The binder covered a patch of a PilT protein domain protein from Bacillota, where helices and adjoining loops set hydrophobic side chains among acidic ones. It was an antibody Fv, with a heavy chain (HC) and a light chain (LC) each numbered sequentially from its first residue. None of these binders was made or assayed, so every structure and binding effect here is a prediction.

Target sequence: MTQGYFLDTSVLFKRYIIETGSEAVNRLFDSEKEPLLFISTVTLPEVISNLRRLVDVDEVLTEEEFMALKATFLGDIGDGLLELVELTPDILLHSLEILSRQYVTPLDAIQLASALSLPEKPVFVCADQKLSRLAGEYGLPVLEPAH

Starting binder: VH: EVQLQESGPSLVKPSQTLSLTCSVTGDSVDKSSYSWIRKFPGNKLEYMGYISKSGKTHYHPSLKSRISITRDTSKNQHYLQLSSVTTEDTATYYCANLDNFYWGEGTLVTVSA VL: DIVLTQSPATLSVTPGDSVSLSCRASQSVLKILHWYQQKSHESPRLLIKYAKERASGIPSRFSGSGSGTDFTLSINSVETEDFGMYFCQQFNVGLLTFGGGTKLEIK

Predicted complex (target, then binder):
Amino acid sequence: MTQGYFLDTSVLFKRYIIETGSEAVNRLFDSEKEPLLFISTVTLPEVISNLRRLVDVDEVLTEEEFMALKATFLGDIGDGLLELVELTPDILLHSLEILSRQYVTPLDAIQLASALSLPEKPVFVCADQKLSRLAGEYGLPVLEPAH
Amino acid sequence: EVQLQESGPSLVKPSQTLSLTCSVTGDSVDKSSYSWIRKFPGNKLEYMGYISKSGKTHYHPSLKSRISITRDTSKNQHYLQLSSVTTEDTATYYCANLDNFYWGEGTLVTVSA
Amino acid sequence: DIVLTQSPATLSVTPGDSVSLSCRASQSVLKILHWYQQKSHESPRLLIKYAKERASGIPSRFSGSGSGTDFTLSINSVETEDFGMYFCQQFNVGLLTFGGGTKLEIK
């Protein structure tokens, strides 16, 4: 039985930038069970933007390190380690419903709506307690990496 | 050619503040990030922290309460201050531009009574 | 923090031998791992960057391999000028760590 996991952007980011919770995320990527790992297509610009901020704003990443990490991320997609969930009109409309019922960021609502769109409910992997609780209210099992 | 040179006292007493200067030639201190690294007796290297080109600082958590890295762009220098030193702070201190892999020659600082 | 464990701590060899130095990370550092050489009375010298890219001016007898947690520096046919300390180094968002080093010495 292949378990599906939907990785929120902040969780996925822990694979590329080591911080609290990275060990749990890396176990998913290294699992011999070869779980299905899903991300939204909007996760692509989010990851690249977050890496760029580390270079330009925080000044904790060099240009060469940025290029290496970007190549690794795109390679994870190209090698089939990450499955893309396309932002469809139905997902977009569902995200508007989520946003209309309580405040979450637009990108978090799209992440949640994308996970909910899958034919078999994935485990929603999220580091934000508020978004995690919301995902549970919509019927998704949730996993929070260690703090 | 970029050159880095550490300077400062070679002997510091316990409980005092260790103060070192890194003089930079061939580059401007506000155009790159500059780091301090030390090598203990026994050849163990420890990254201490850095100052970014915009002046933001990052410090190793174990040193955060005792370390200060600053700079003076008009003198093209950056500085290390390490307070409340003990004999365990005896090391060779290097300044470096790790973005471009330039290292200074290092200066030995001994902490003893 | 990410811990880099180098082994062996000391490696005694005769010039002409080929050797491998190990660096193990406590968590994946992907390919963001660098190797330095430090001879007595000198500053560290970059040998290999990003696990396998030889730095400018470094002889071809030096090579690097690995990714994730397990990395190797190989020296093919050690020369007398190669004796000294070897360190691995990783970077994680403004926090760099070094391995404990491997001393390469003449047998």

At the start, HC CDR-H2 lay along the target's V57 to V60. The LC spanned the target loop at I17 and I18 and the helix carrying E64, E65, A68 and L69. Each variant was built from, and compared with, the parent sequence, meaning the best design up to that point.

## Variant 1: HC S52D + LC F91Q

HC S52D + LC F91Q came with a prediction of much weaker binding than the parent sequence. HC S52, in CDR-H2, had hydrogen bonded to target E59, and LC F91, in CDR-L3, had rested against target V60, L61 and E65. The variant could not be placed reliably on the target. Aspartate may have repelled E59, and glutamine gave up an aromatic surface, but the two effects could not be separated.

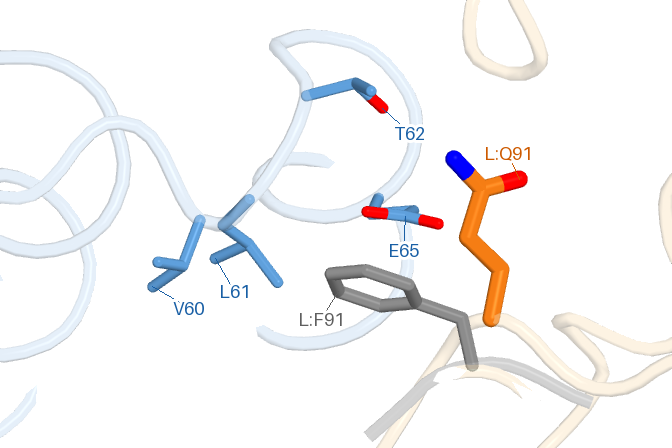
LC F91Q, overlaid on the parent pose near target V60, L61, T62 and E65, with the old side chain gray, the new one orange and target residues blue. Here and below, any dashes link polar atoms that lie close in one sampled model; the discussion ignores those that don't recur across predictions.

## Variant 2: LC V93Y

In this model, LC V93Y appeared to leave the binder worse at binding the target. The CDR-L3 valine had fitted against target I17 and V60. With tyrosine there was no dependable binding geometry to inspect, though a large ring plausibly needed more room than this hydrophobic spot offered.

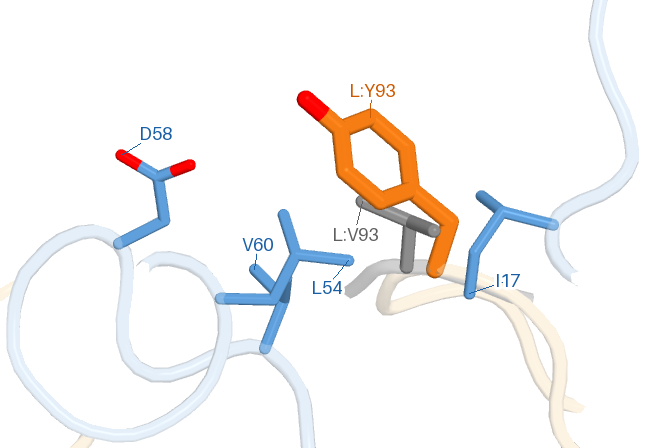
LC V93Y beside target I17, L54, D58 and V60.

## Variant 3: HC Y50E + HC D99Q

Introducing HC Y50E + HC D99Q was predicted to weaken binding sharply. HC Y50, in CDR-H2, had hydrogen bonded to the backbone of target E59, while HC D99, in CDR-H3, had leaned on target T62. The new complex was too uncertain to read. Glutamate removed the tyrosine hydroxyl and brought negative charge toward an acidic loop, a likely liability, although D99Q may have contributed too.

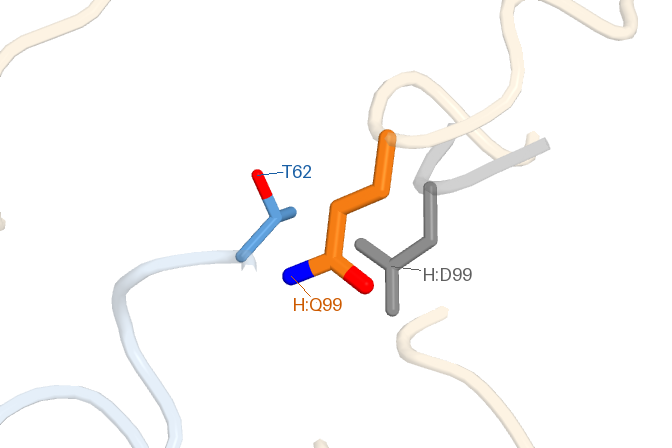
HC D99Q next to target T62.

## Variant 4: LC I32M

Checked in silico, LC I32M looked like an upgrade. The CDR-L1 isoleucine had reached only target L69, whereas methionine lay against E65, A68 and L69. Its longer, flexible side chain probably followed the helix surface better than branched isoleucine could. LC F91 lost its contact with target V60, but the balance was favorable, and I32M entered the parent sequence.

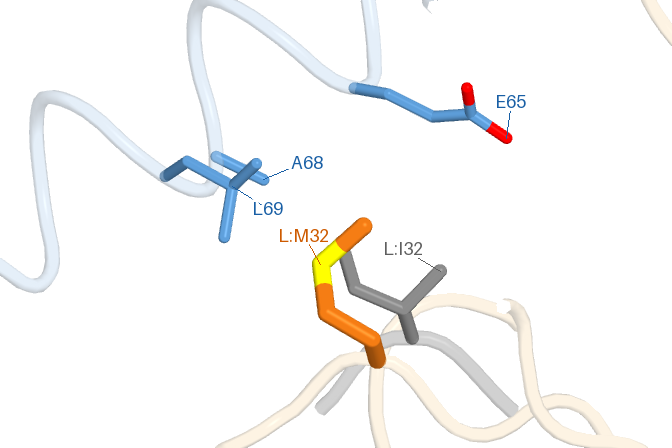
LC I32M with target E65, A68 and L69.

## Variant 5: LC S28Y + LC L30N

For LC S28Y + LC L30N, the computed call was greatly weakened binding. Both positions were in CDR-L1, where S28 had only grazed target I18 and N26, and L30 had nestled against target R15, Y16 and T72. No trustworthy arrangement emerged for the variant. Polar asparagine may have been a poor substitute for leucine's hydrophobic contact, or tyrosine may have crowded the edge of the interface.

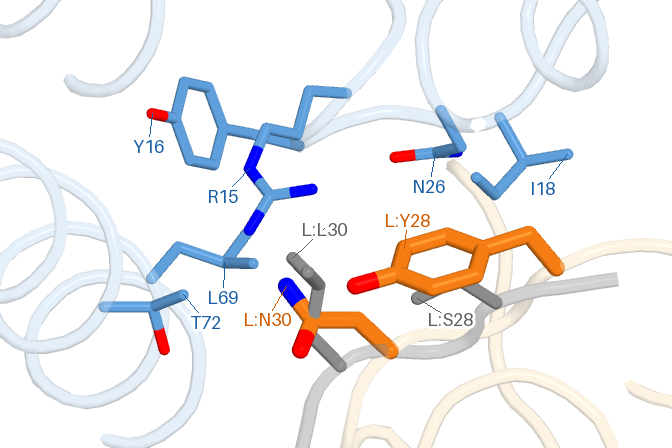
LC L30N and LC S28Y with target R15, Y16, I18, N26, L69 and T72.

## Variant 6: LC F91V + LC V93G

The model suggested that LC F91V + LC V93G left binding about the same. Valine at LC 91 kept the contact with target E65 but lost L61. Glycine at LC 93 only brushed target I17, V60 and L61, where valine had sat firmly against the first two. Meanwhile, LC N92 gained contact with target I17, and LC G94 formed a backbone-to-backbone hydrogen bond with target V60. These CDR-L3 gains may have offset the smaller side chains. The pair was not kept.

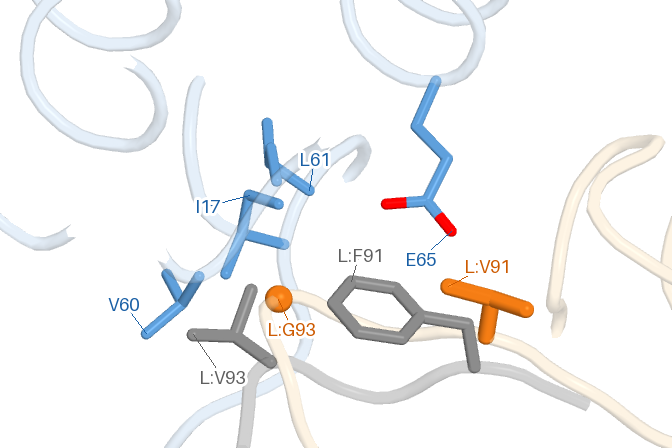
LC V93G and LC F91V near target I17, V60, L61 and E65.

## Variant 7: LC F91Y

With LC F91Y introduced, binding was expected to weaken. Tyrosine retained phenylalanine's contacts with target L61 and E65, and added contact with V60 and a hydrogen bond to its backbone. Elsewhere, LC Q27 gained target I18 and LC L30 lost target T72. The contacts did not readily explain the decline, and an added hydrogen bond was no guarantee of a better design.

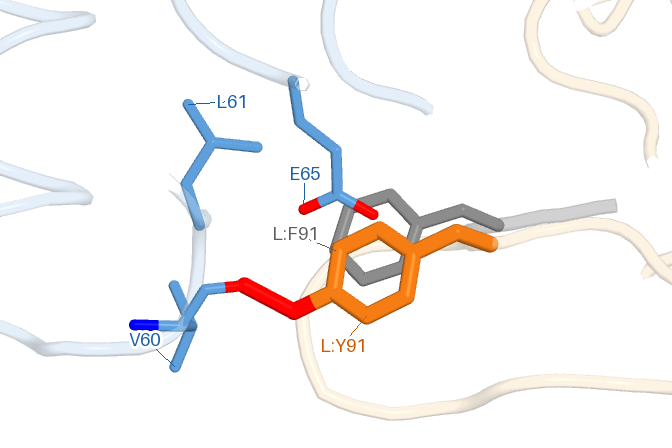
LC F91Y against target V60, L61 and E65.

## Variant 8: LC Y50S

On computation, LC Y50S looked like a major downgrade. This CDR-L2 tyrosine had lain across target E64, E65 and A68 and hydrogen bonded to the backbone of E65. With serine, the binder's position became uncertain. Since this was the only replacement, the tyrosine evidently mattered, probably because a short hydroxyl side chain could not cover the helix as the ring had.

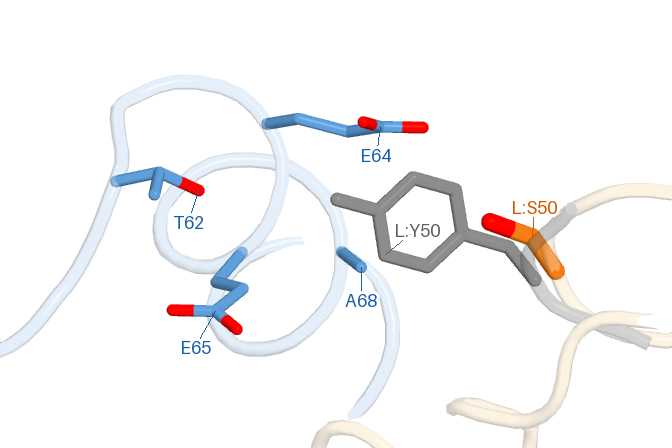
LC Y50S near target T62, E64, E65 and A68.

## Variant 9: LC S28H + LC Y50K

The prediction for LC S28H + LC Y50K was far weaker binding. LC S28 had been marginal, skimming target I18 and N26, while LC Y50 had covered target E64, E65 and A68. Lysine might seem suited to those glutamates, yet no credible complex resulted. Loss of the ring would fit the Y50S result, though histidine's share remained unknown.

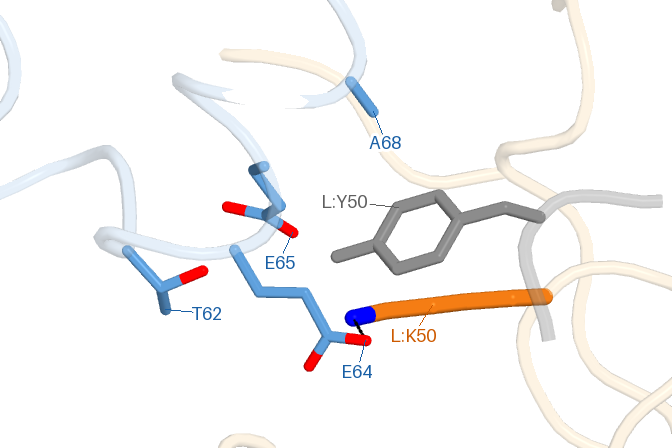
LC Y50K near target T62, E64, E65 and A68.

## Variant 10: HC S52R + LC V29P

As modelled, HC S52R + LC V29P left the binder much worse at binding. HC S52 had hydrogen bonded to target E59 at close range, and LC V29 had made only glancing contact with target I18. The variant's docking was unresolved. Arginine complemented E59 in charge but may have been too long for serine's place, and proline could have distorted CDR-L1.

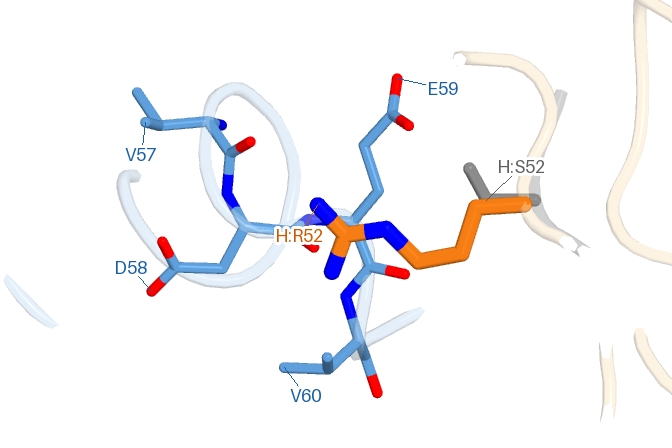
HC S52R, overlaid on the parent pose beside target V57, D58, E59 and V60.

## Variant 11: HC S54F + LC L30S

Adding HC S54F + LC L30S was predicted to cost a great deal of binding. HC S54, in CDR-H2, had hydrogen bonded to target E59, which phenylalanine's side chain cannot do. Serine at LC 30 removed most of the bulk that had met target R15, Y16 and T72. Either loss could have mattered, and the modelled complex was too unreliable to say more.

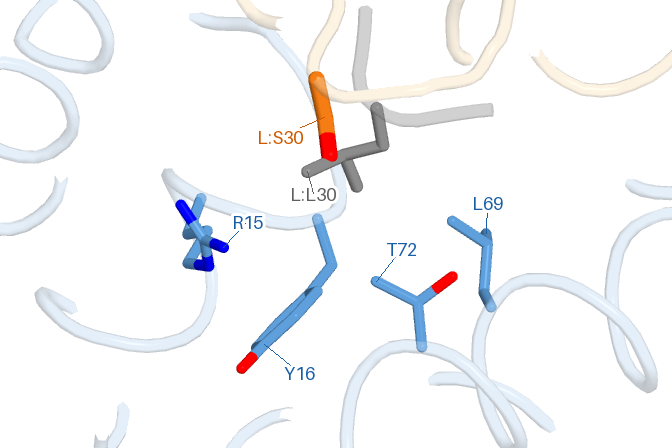
LC L30S with target R15, Y16, L69 and T72.

## Variant 12: HC S52D + LC N92D

In silico, HC S52D + LC N92D looked like a steep downgrade. HC S52 had bonded to target E59, and LC N92, in CDR-L3, had rested on target I18. The variant found no well-defined placement. One new carboxylate would have faced a glutamate and the other a hydrophobic side chain, both plausibly unfavorable. HC S52 had been replaced only alongside other positions, so its own weight stayed uncertain.

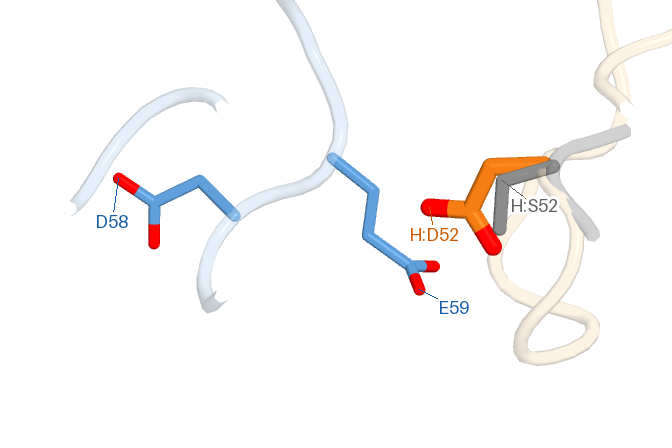
HC S52D, overlaid on the parent pose next to target D58 and E59.

## Variant 13: LC S28T + LC V93L

LC S28T + LC V93L drew a computed verdict of much weaker binding. LC S28 had lain at the fringe of target I18 and N26, and LC V93 against target I17 and V60. Though both replacements were conservative, the binding mode became uncertain. Limited room at LC 93 would agree with V93Y, but every variant altering LC S28 had also fared badly, so threonine could not be cleared.

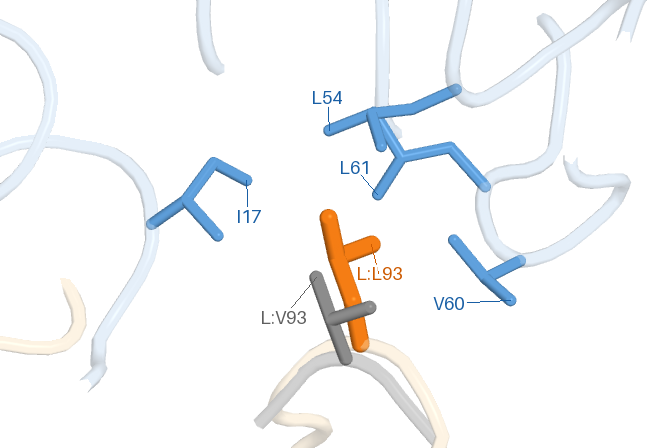
LC V93L, overlaid on the parent pose among target I17, L54, V60 and L61.

## Variant 14: HC H58Y + HC F101Y

In the model, HC H58Y + HC F101Y appeared to make the binder better at binding. HC H58, in CDR-H2, had sat only loosely by target D58 and V60, whereas tyrosine hydrogen bonded to the D58 backbone and settled against V60. HC F101, in CDR-H3, had hardly reached target E64, and the added hydroxyl now hydrogen bonded to it.

LC Y50 also gained a hydrogen bond to target E64, and an unfavorable approach between LC E53 and that glutamate disappeared. Both new tyrosines seemed to turn marginal contacts into specific ones, though neither could be credited alone. Both joined the parent sequence.

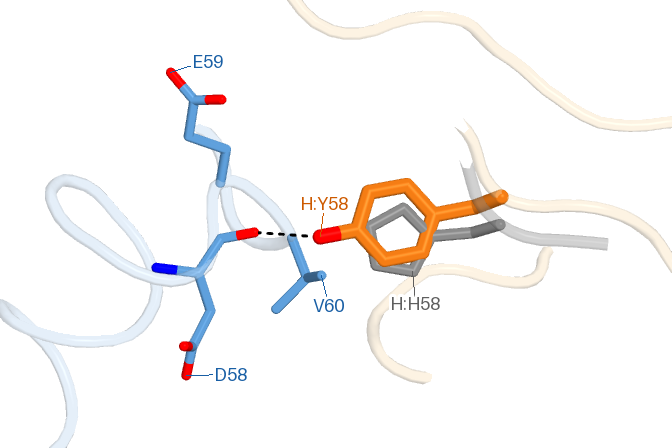
HC H58Y with target D58, E59 and V60.

## Variant 15: HC Y50I + LC V93S

Bringing in HC Y50I + LC V93S was expected to weaken binding. Isoleucine at HC 50 lost the hydrogen bond to the target E59 backbone and made no lasting contact of its own. Serine at LC 93 merely skimmed target I17, where valine had engaged I17 and V60. Unlike the earlier glycine variant, this one showed no compensating contacts, which may explain the decline.

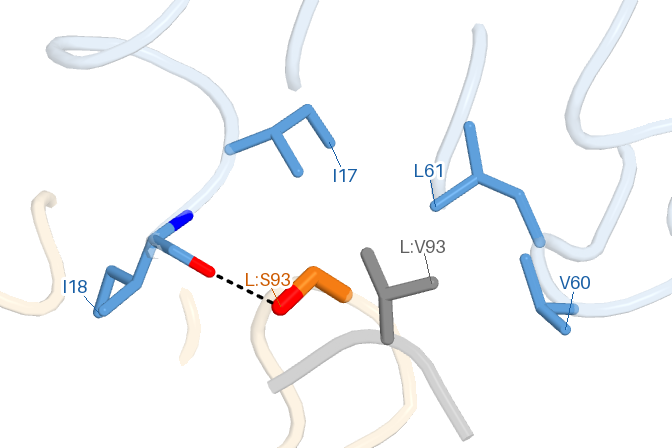
LC V93S near target I17, I18, V60 and L61.

## Variant 16: HC L98R

Evaluated computationally, HC L98R looked like an upgrade. The CDR-H3 leucine had made no consistent contact with the target. Arginine formed a salt bridge with target E65, hydrogen bonded to the V60 backbone and lay against T62, which HC D99 no longer contacted. Its length and positive charge apparently let it reach polar partners that leucine could not use. The replacement was kept.

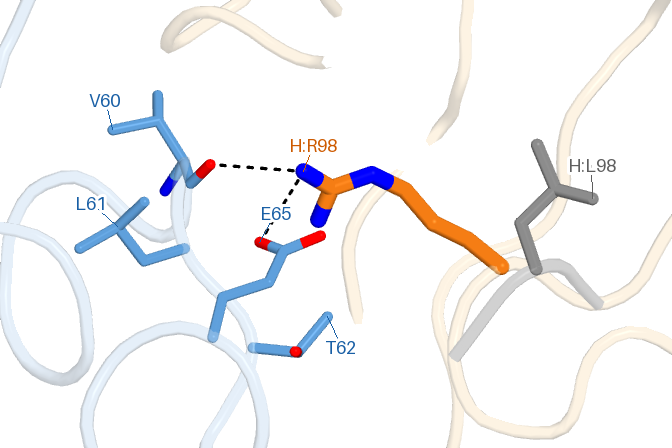
HC L98R with target V60, L61, T62 and E65.

## The resulting design

The best design carried LC I32M + HC H58Y + HC F101Y + HC L98R. It was predicted to bind far better than the starting binder, and its interface was modelled with confidence.

Final binder: VH: EVQLQESGPSLVKPSQTLSLTCSVTGDSVDKSSYSWIRKFPGNKLEYMGYISKSGKTYYHPSLKSRISITRDTSKNQHYLQLSSVTTEDTATYYCANRDNYYWGEGTLVTVSA VL: DIVLTQSPATLSVTPGDSVSLSCRASQSVLKMLHWYQQKSHESPRLLIKYAKERASGIPSRFSGSGSGTDFTLSINSVETEDFGMYFCQQFNVGLLTFGGGTKLEIK

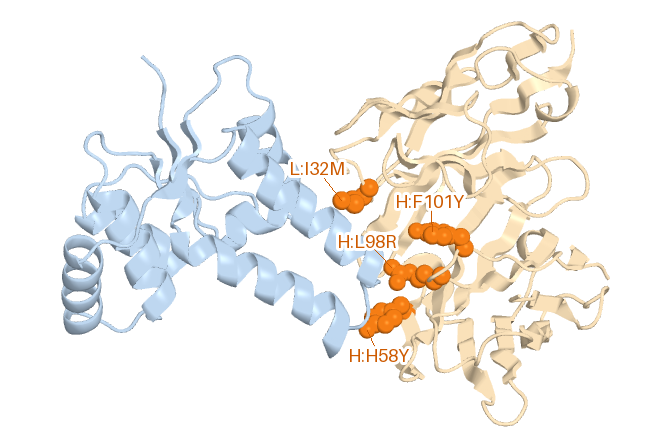
The whole final complex, with the target pale blue, the binder pale orange and side chains that differ from the start as orange spheres.

## What the target asked of a binder

Along the target loop around E59 and V60, the predictions favored hydrogen bond donors of the right reach. Small serines at HC 52 and HC 54 met the E59 side chain, while HC Y50, K56 and Y58 bonded to the target backbone at E59, V57 and D58, respectively. At target E64 and E65, they favored well-placed positive charge and tyrosines: HC R98, HC Y101, LC K49 and especially LC Y50.

The rest of the interface favored hydrophobic side chains of fitting size. These were flexible methionine at LC 32 for target A68 and L69, leucine at LC 30 for target R15 and Y16, and compact valine at LC 93 for target I17 and V60, with neutral LC N92 beside target I18. LC 91 did better as phenylalanine than as tyrosine, and tolerated valine when paired with glycine at LC 93.

The predictions argued most directly against removing the LC Y50 ring, placing tyrosine at LC 93 or adding a hydroxyl to LC F91. Less certainly, because the evidence came from paired replacements, they disfavored acidic residues facing target E59 or I18, bulky residues in place of the CDR-H2 serines, changes at LC S28 or V29, and small polar residues at LC 30. The predicted gains came from positions with limited or no contact, where a longer side chain could reach the target while the main interactions stayed in place.